The target was a bacterial thiamine pyrophosphate enzyme TPP-binding domain-containing protein.

Target sequence: MISRIDAIEVIADHVAANDLIISTTGMISRELFVTQDRWANFYMLGSMGLASSFGLGLALLNPNQRVIVIEGDGSALMSMGTLALIASEAPSNLVHIVLDNESYESTGGQVTITRQIDLSQIAESSSYQHVERVEGGVQLERALERCNFTPGPHFILSKVGIEQVEDISRVTHIPIEIRDRFLSVVLKNPSA

Starting minibinder sequence: MKKDSLYQLLKRSFYEALDAYSKIREDDDSDDIVSFIFALTQFTEVLFLFRFFKDDDDLVDFFF

Here is the predicted structure of the unmutated complex.
């Protein structure tokens, strides 16, 4: 089982220059930032659970650009209703990646919600056209390669470890800079 | 089916969320973050309206 930042490195290695990435707030955005900061990266702030909605809207408004959403299992659980909406709108250009870090801790009376709910099965039941549940870097890489020649929406649930990387930098760009850089990529690739 | 007005509403609310995002300051002003969350939540509601309403007449009736 690979770490979350290692999974983000695999994802970053498989994005084209014009691909748009929307990353959920917090550590996922920080890990993406230190891995491969790009003008086409939009680092969400303060809004857990809304990355997939933002990504759906962007994919609908920009059908000629690939939109990649990277969020954690907690964020995805907060917005499970959006899975049905994404599947129903069927944006061919959306790749929806959930990095799922299962708890390895067990108490005699506590079970984490992620052990009771398989988000990949929820995505499949919501009628996503393509759903993959992957473990490790090789499976993740192959799933990303399949996105290149199969129309979306793609749902990829990548199982990741809970290992934390120490001293990860915060995203040092201020929000207006992030928006302006991101929008410049969006506007240079207008919808057909 | 006529979704042109709903599409423009979706587009407007998306760019309003981007505008609210750009106003977030790093100096611990939670009001800016809350404003972004509200704008983004409004955008999310527009996404659901886009799904449930097929033309402008439905949208007008919703507001009354």
């Amino acid at each position: 089982m690979i770490s979350r930042i290692d999974a983000i490195e695999v994802i970053a290695d498989h994005v084209a220059a014009n691909d748009l990435i929307i990353s959920t707030t917090g550590m996922i955005s920080r890990e993406l930032f230190v891995t491969q900061d790009r003008w086409a990266n939009f680092y969400m702030l303060g809004s857990m659970g809304l990355a997939s909605s933002f990504g759906l809207g962007l994919a609908l408004l920009n059908p000629n650009q690939r939109v990649i959403v990277i969020e954690g299992d907690g964020s995805a659980l907060m917005s499970m209703g959006t899975l049905a909406l994404i599947a129903s709108e069927a944006p061919s250009n959306l790749v929806h990646i959930v990095l799922d870090n299962e708890s390895y801790e067990s108490t005699g009376g506590q079970v984490t919600i992620t052990r009771q709910i398989d988000l990949s099965q929820i995505a499949e039941s919501s009628s996503y056209q393509h759903v993959e549940r992957v473990e490790g870097g090789v499976q993740l890489e192959r799933a990303l390669e399949r996105c290149n020649f199969t129309p979306g929406p793609h749902f990829i649930l990548s199982k990741v470890g809970i290992e934390q990387v120490e001293d990860i930098s915060r995203v040092t760009h201020i929000p207006i800079e992030i928006r302006d850089r991101f929008l410049s990529v969006v506007l240079k690739n207008p919808s057909a | 089916m006529k979704k042109d007005s709903l599409y423009q509403l979706l587009k407007r609310s998306f760019y309003e969320a981007l505008d609210a995002y750009s106003k977030i300051r790093e100096d611990d002003d939670s009001d800016d973050i809350v404003s972004f969350i509200f704008a983004l939540t409004q955008f999310t509601e527009v996404l659901f309206l886009f799904r449930f309403f097929k033309d402008d007449d439905d949208l007008v009736d919703f507001f009354f």

All structures and effects on binding here were computed predictions, not measurements.

The first variant, I24F+F43Q, changed a loop residue and a second-helix residue of the binder. Neither had assignable contacts, because the starting design had no reliable placement on the target. The variant looked like neither a better nor a worse binder in the prediction. Its placement was also uncertain, and the start remained the running best.

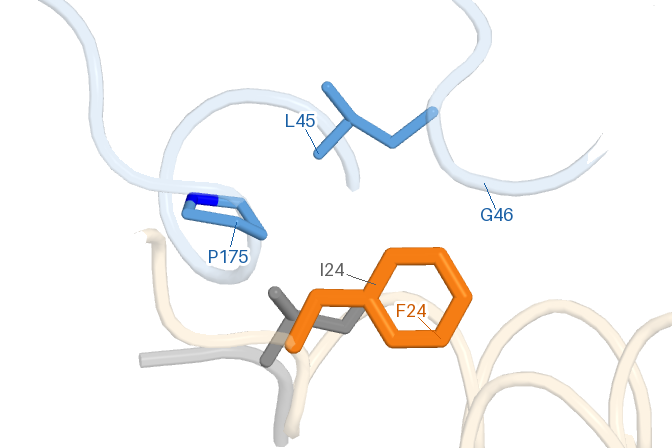
Binder swap I24F near target L45, G46 and P175, with the old side chain gray, the new one orange and target residues blue. Only one of the repeated predictions is pictured each time, with dashes for its possible hydrogen bonds; the text goes by what most predictions agree on, which may be fewer bonds.

L18Y replaced a leucine in the binder's first helix, its partners likewise unknown. Predicted binding went down against the running best. Tyrosine is bulkier and more polar than leucine, but no trustworthy pose showed whether either property mattered.

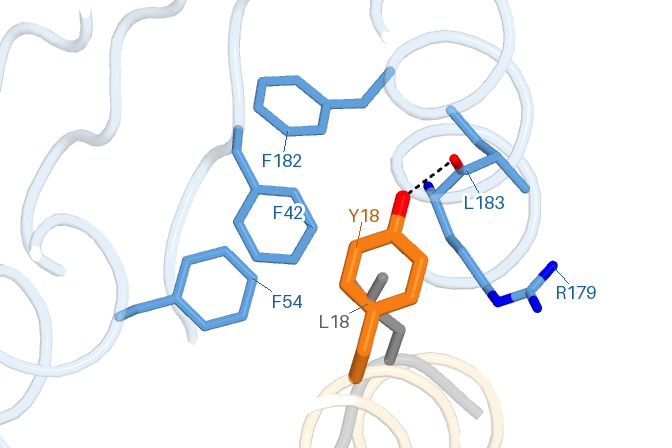
Binder swap L18Y with target F42, F54, R179, F182 and L183.

Y21H exchanged a first-helix tyrosine for a smaller, more polar ring. This form of the binder was predicted to grip the target less tightly. Loss of aromatic surface was a possible cause, though the complex remained too uncertain to say.

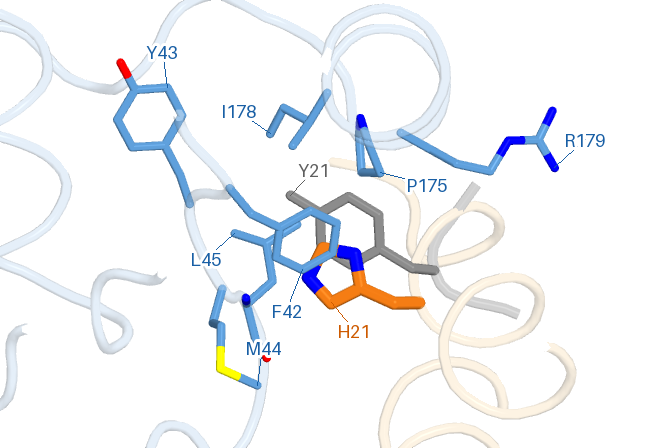
Binder swap Y21H with target residues including F42, Y43, L45, P175 and I178.

F14V+S22L shrank one side chain on the binder's first helix and enlarged another. The pair weakened the modelled interaction. No dependable contacts emerged, and neither swap could be blamed separately.

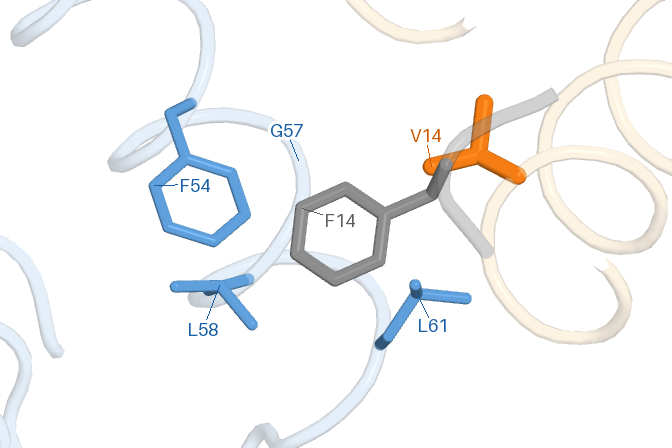
Binder swap F14V with target F54, G57, L58 and L61.

F14M+I24N put a flexible methionine in place of the same binder phenylalanine and made the loop isoleucine polar. The computed verdict was destabilizing for binding. With the binder still unplaced, the cause stayed open.

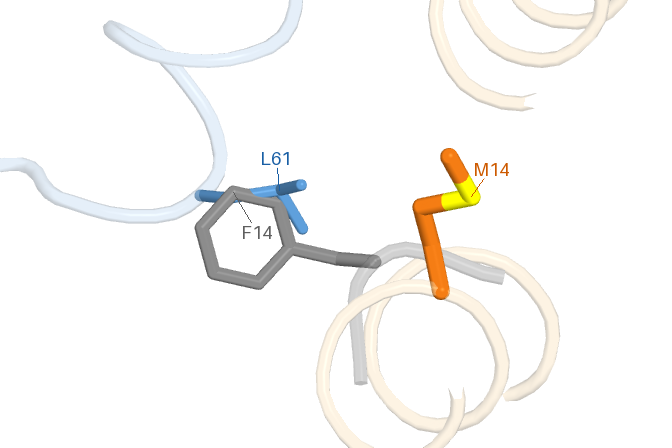
Binder swap F14M beside target L61, with the old binder laid onto the new pose.

S22M+R51K lengthened the binder's serine and traded one positive side chain for another in its second helix. Edited this way, the binder was expected to bind less strongly. Again there was no settled interface to explain why.

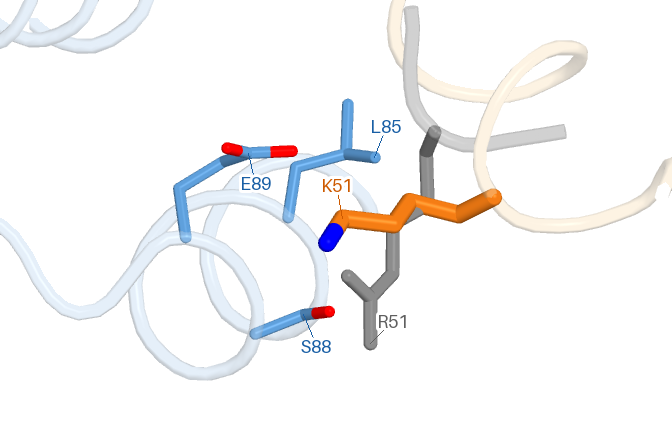
Binder swap R51K with target L85, S88 and E89.

D19W+Y21V replaced an acid with a large aromatic residue and a tyrosine with a small branched one, both in the binder's first helix. The variant looked like a worse binder in the prediction. Its contacts were unresolved, and the starting sequence was still the running best.

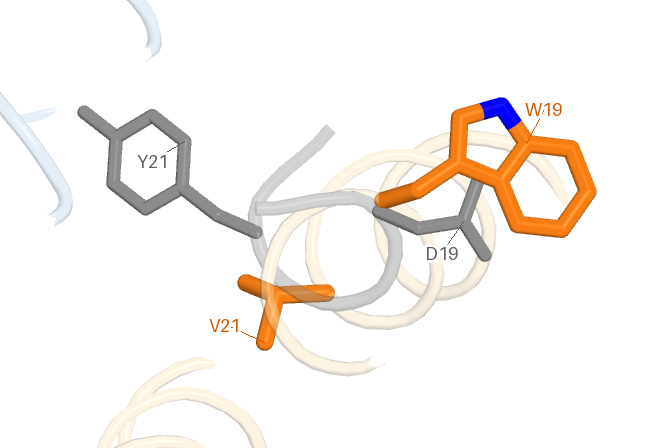
Binder swaps D19W+Y21V, with the old binder laid onto the new pose and no target residue near enough to draw.

E26P changed a binder loop glutamate with no established partner. Predicted binding went up, and the variant became the running best. The binder now took a credible pose, with P26 resting against target I174. Proline restricts the backbone and offers a nonpolar ring, either of which may have helped, as might simply removing the glutamate.

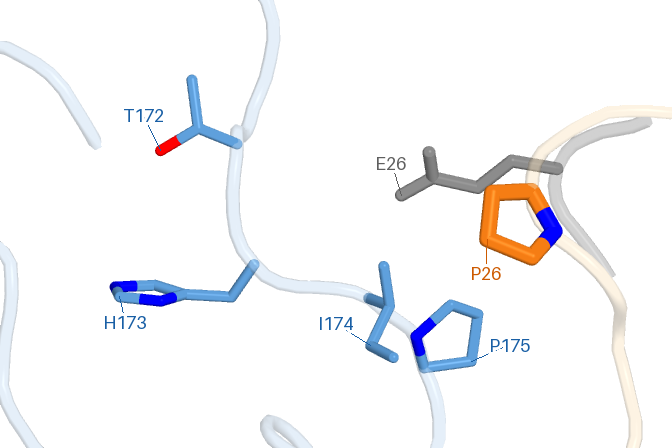
Binder swap E26P with target T172, H173, I174 and P175.

S22A+I37T altered binder S22, which lay against target I176 and R179, and binder I37, which lay against target G46. This form was predicted to grip more tightly, and both swaps were kept. A22 retained the serine's partners, T37 only grazed target S47 and L50, and binder F36 gained contact with target M44. Alanine favors helices and may have suited a tight spot, consistent with the earlier losses involving leucine and methionine there, although none of these swaps was tested alone.

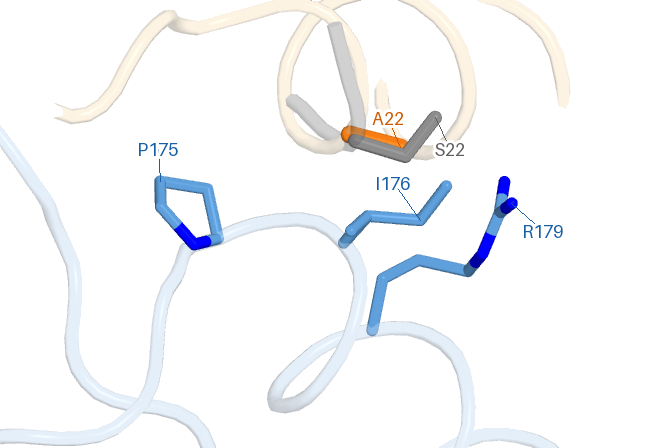
Binder swap S22A with target P175, I176 and R179.

K11V+R51K changed binder K11, which leaned on target L61, and binder R51, which met target L85 and E89 and hydrogen-bonded to S88. The pair weakened the predicted interaction and was dropped. V11 scarcely reached L61, whereas K51 preserved the arginine's contacts and binder T37 settled against target S47. The likelier cost was at position 11, where lysine's long hydrocarbon stem could cover a leucine that valine could not.

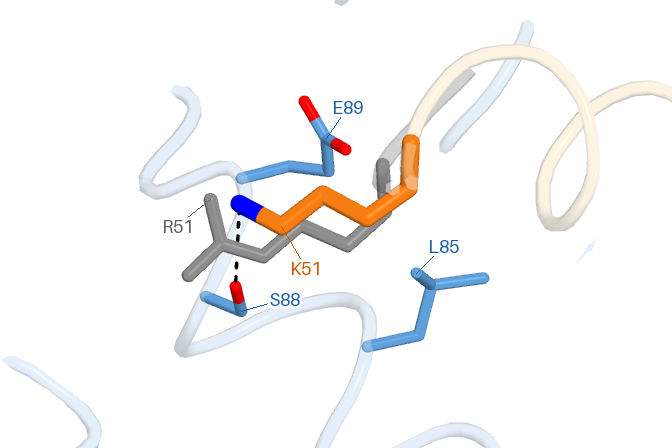
Binder swap R51K beside target L85, S88 and E89.

F14V+T44K replaced binder F14, which packed against target F54, L58 and L61, and binder T44, which brushed target L50 and S53. The computed verdict was roughly neutral for binding, so the running best stood. V14 met target G57 and L61, K44 lay against target S53 and hydrogen-bonded to T82, and binder F36 picked up target F42. These gains may have offset the loss of the ring's packing.

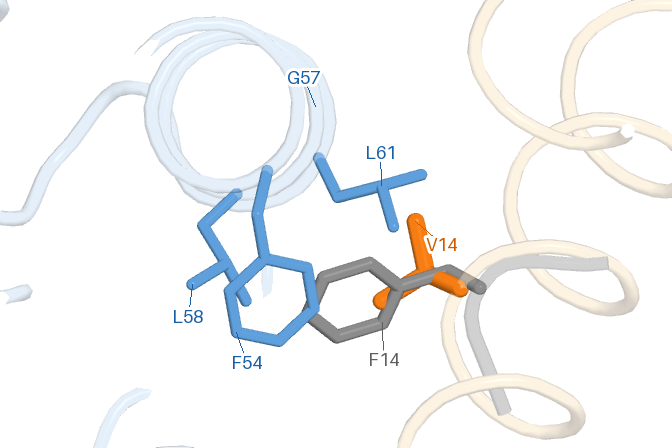
Binder swap F14V beside target F54, G57, L58 and L61.

D27E+T41R involved binder D27, a loop residue without a lasting target contact, and binder T41, which skimmed target L50. With these swaps the binder was expected to bind more strongly, and both were carried forward. E27 still had no steady partner, R41 still only skimmed L50, and binder F36 lost target M44. The contacts did not explain the gain.

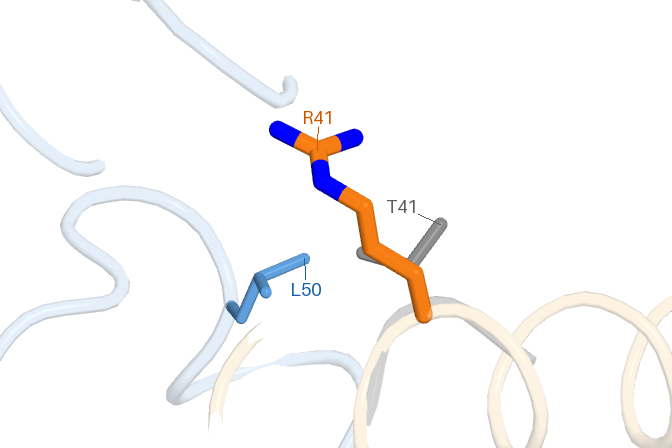
Binder swap T41R beside target L50.

P26G+F38A+R51K changed the binder's proline against target I174, a phenylalanine with no consistent partner, and the arginine that touched target L85 and hydrogen-bonded to S88. The variant looked like a better binder in the prediction and became the running best. G26 gave up I174, A38 stayed off the target, and K51 kept the hydrogen bond while packing against L85, S88 and E89. Elsewhere, binder E27 formed a salt bridge with target R170, and binder Y21 and F36 gained target R179 and M44, respectively.

A more flexible loop may have let E27 reach its partner, and the proline was evidently dispensable by this stage. R51K had also appeared in two losing variants, so it could not be credited by itself.

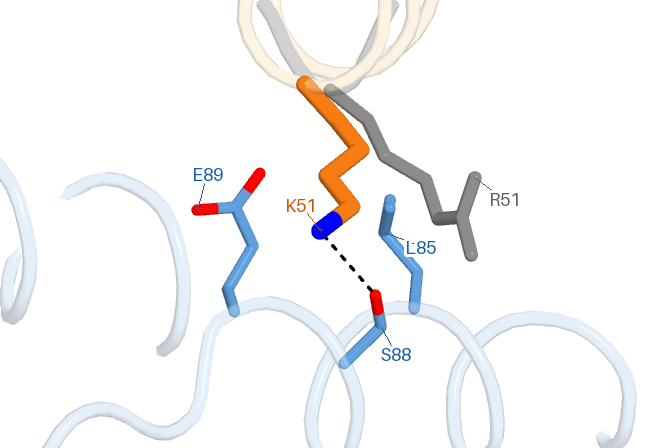
Binder swap R51K near target L85, S88 and E89.

F14V+F43L removed two binder rings: F14, against target F54, L58 and L61, and F43, against target G57. Predicted binding rose over the running best, and both swaps were kept. V14 now met G57, L58 and L61, while L43 took over F54. Binder L10 and F36 gained target L60 and F42, respectively, and binder T44 hydrogen-bonded to target S53. Binder Y21 lost target R179, and binder K54 lost its salt bridge to target E89.

The smaller side chains had effectively traded partners, perhaps letting both helices seat better. Since F14V had earlier accompanied a loss and a neutral result, any benefit from it probably depended on its neighbors.

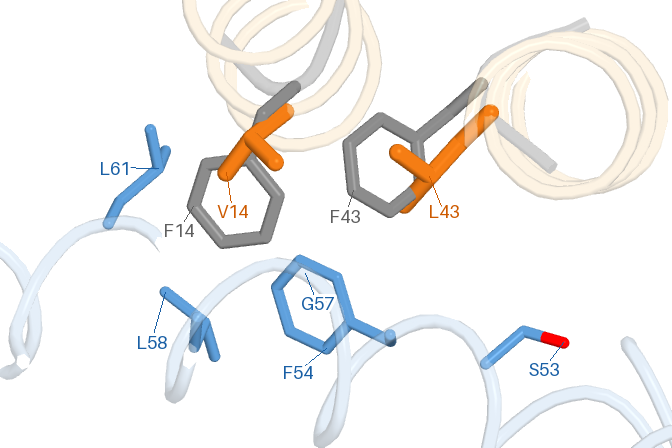
Binder swaps F14V+F43L with target S53, F54, G57, L58 and L61.

L40Q replaced a binder leucine nestled against target L50 and F54. This form was predicted to grip less tightly and was not kept. Q40 held L50 but lost F54. Binder F36 gained target L45 but left S47, and binder T37 lost its hydrogen bond to that serine. A polar amide probably suited this hydrophobic patch poorly and disturbed the neighboring contacts.

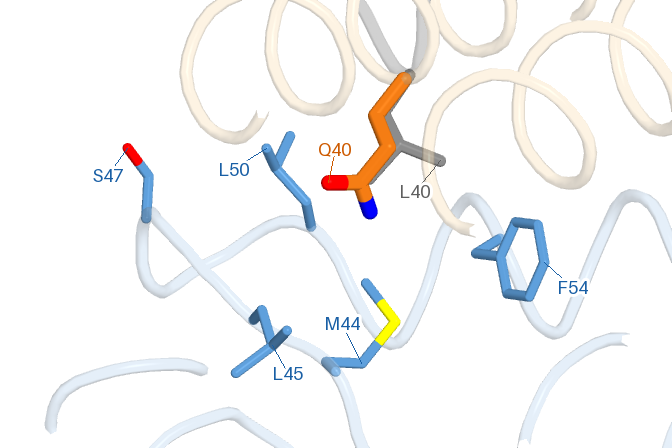
Binder swap L40Q with target M44, L45, S47, L50 and F54.

S30E+F50K+D61N changed binder F50, which rested on target E89, along with binder S30 and D61, neither in steady contact with the target. The combination left the predicted interaction about the same and was not adopted. Binder K50 and K51 both formed salt bridges with E89, while E30 and N61 remained unengaged. Binder I33 gained target L45, but binder L47 and K51 lost packing against target S53 and S88, respectively. Salt bridges carry a cost in displaced water, which, with the lost packing, may have cancelled their benefit.

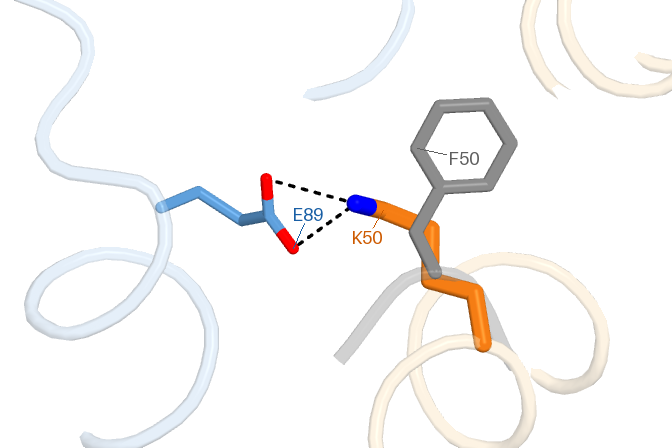
Binder swap F50K beside target E89.

The best design overall was the one produced by F14V+F43L. It carried F14V+S22A+E26G+D27E+I37T+F38A+T41R+F43L+R51K relative to the start and was predicted to bind far better, with a confidently modelled interface.

Final sequence: MKKDSLYQLLKRSVYEALDAYAKIRGEDDSDDIVSFTAALRQLTEVLFLFKFFKDDDDLVDFFF

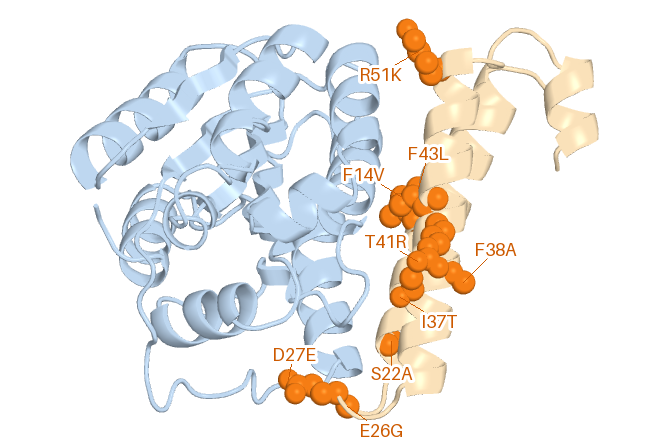
The final complex, with the target pale blue, the binder pale orange and side chains that differ from the start as orange spheres.

Against this target, the predictions favored a largely hydrophobic binder face. Binder V14, L40, L43 and L47 supplied aliphatic side chains to the target helix spanning L50 to L61, while binder Y7, L10 and the long K11 gathered around target L61. Binder L18 linked target F42, F54 and R179. The aromatic binder residues Y21 and F36 covered the target stretch from F42 to S47, with Y21 also hydrogen-bonding to the backbone of target Y43. A small binder A22 fitted against target I176 and R179, and binder Y15, I24 and F48 extended the packing to target L183, P175 and L85, respectively.

The favored polar contacts were salt bridges from binder D19 and E27 to target R179 and R170, and hydrogen bonds from binder T37, T44 and K51 to target S47, S53 and S88, each in that order.

The clearest binder swaps to avoid were L18Y, Y21H and L40Q, each predicted to weaken binding on its own. Bulky residues at position 22 and a short one at position 11 looked unfavorable too, though only in combined swaps, and a variant with extra salt bridges to target E89 brought no predicted gain.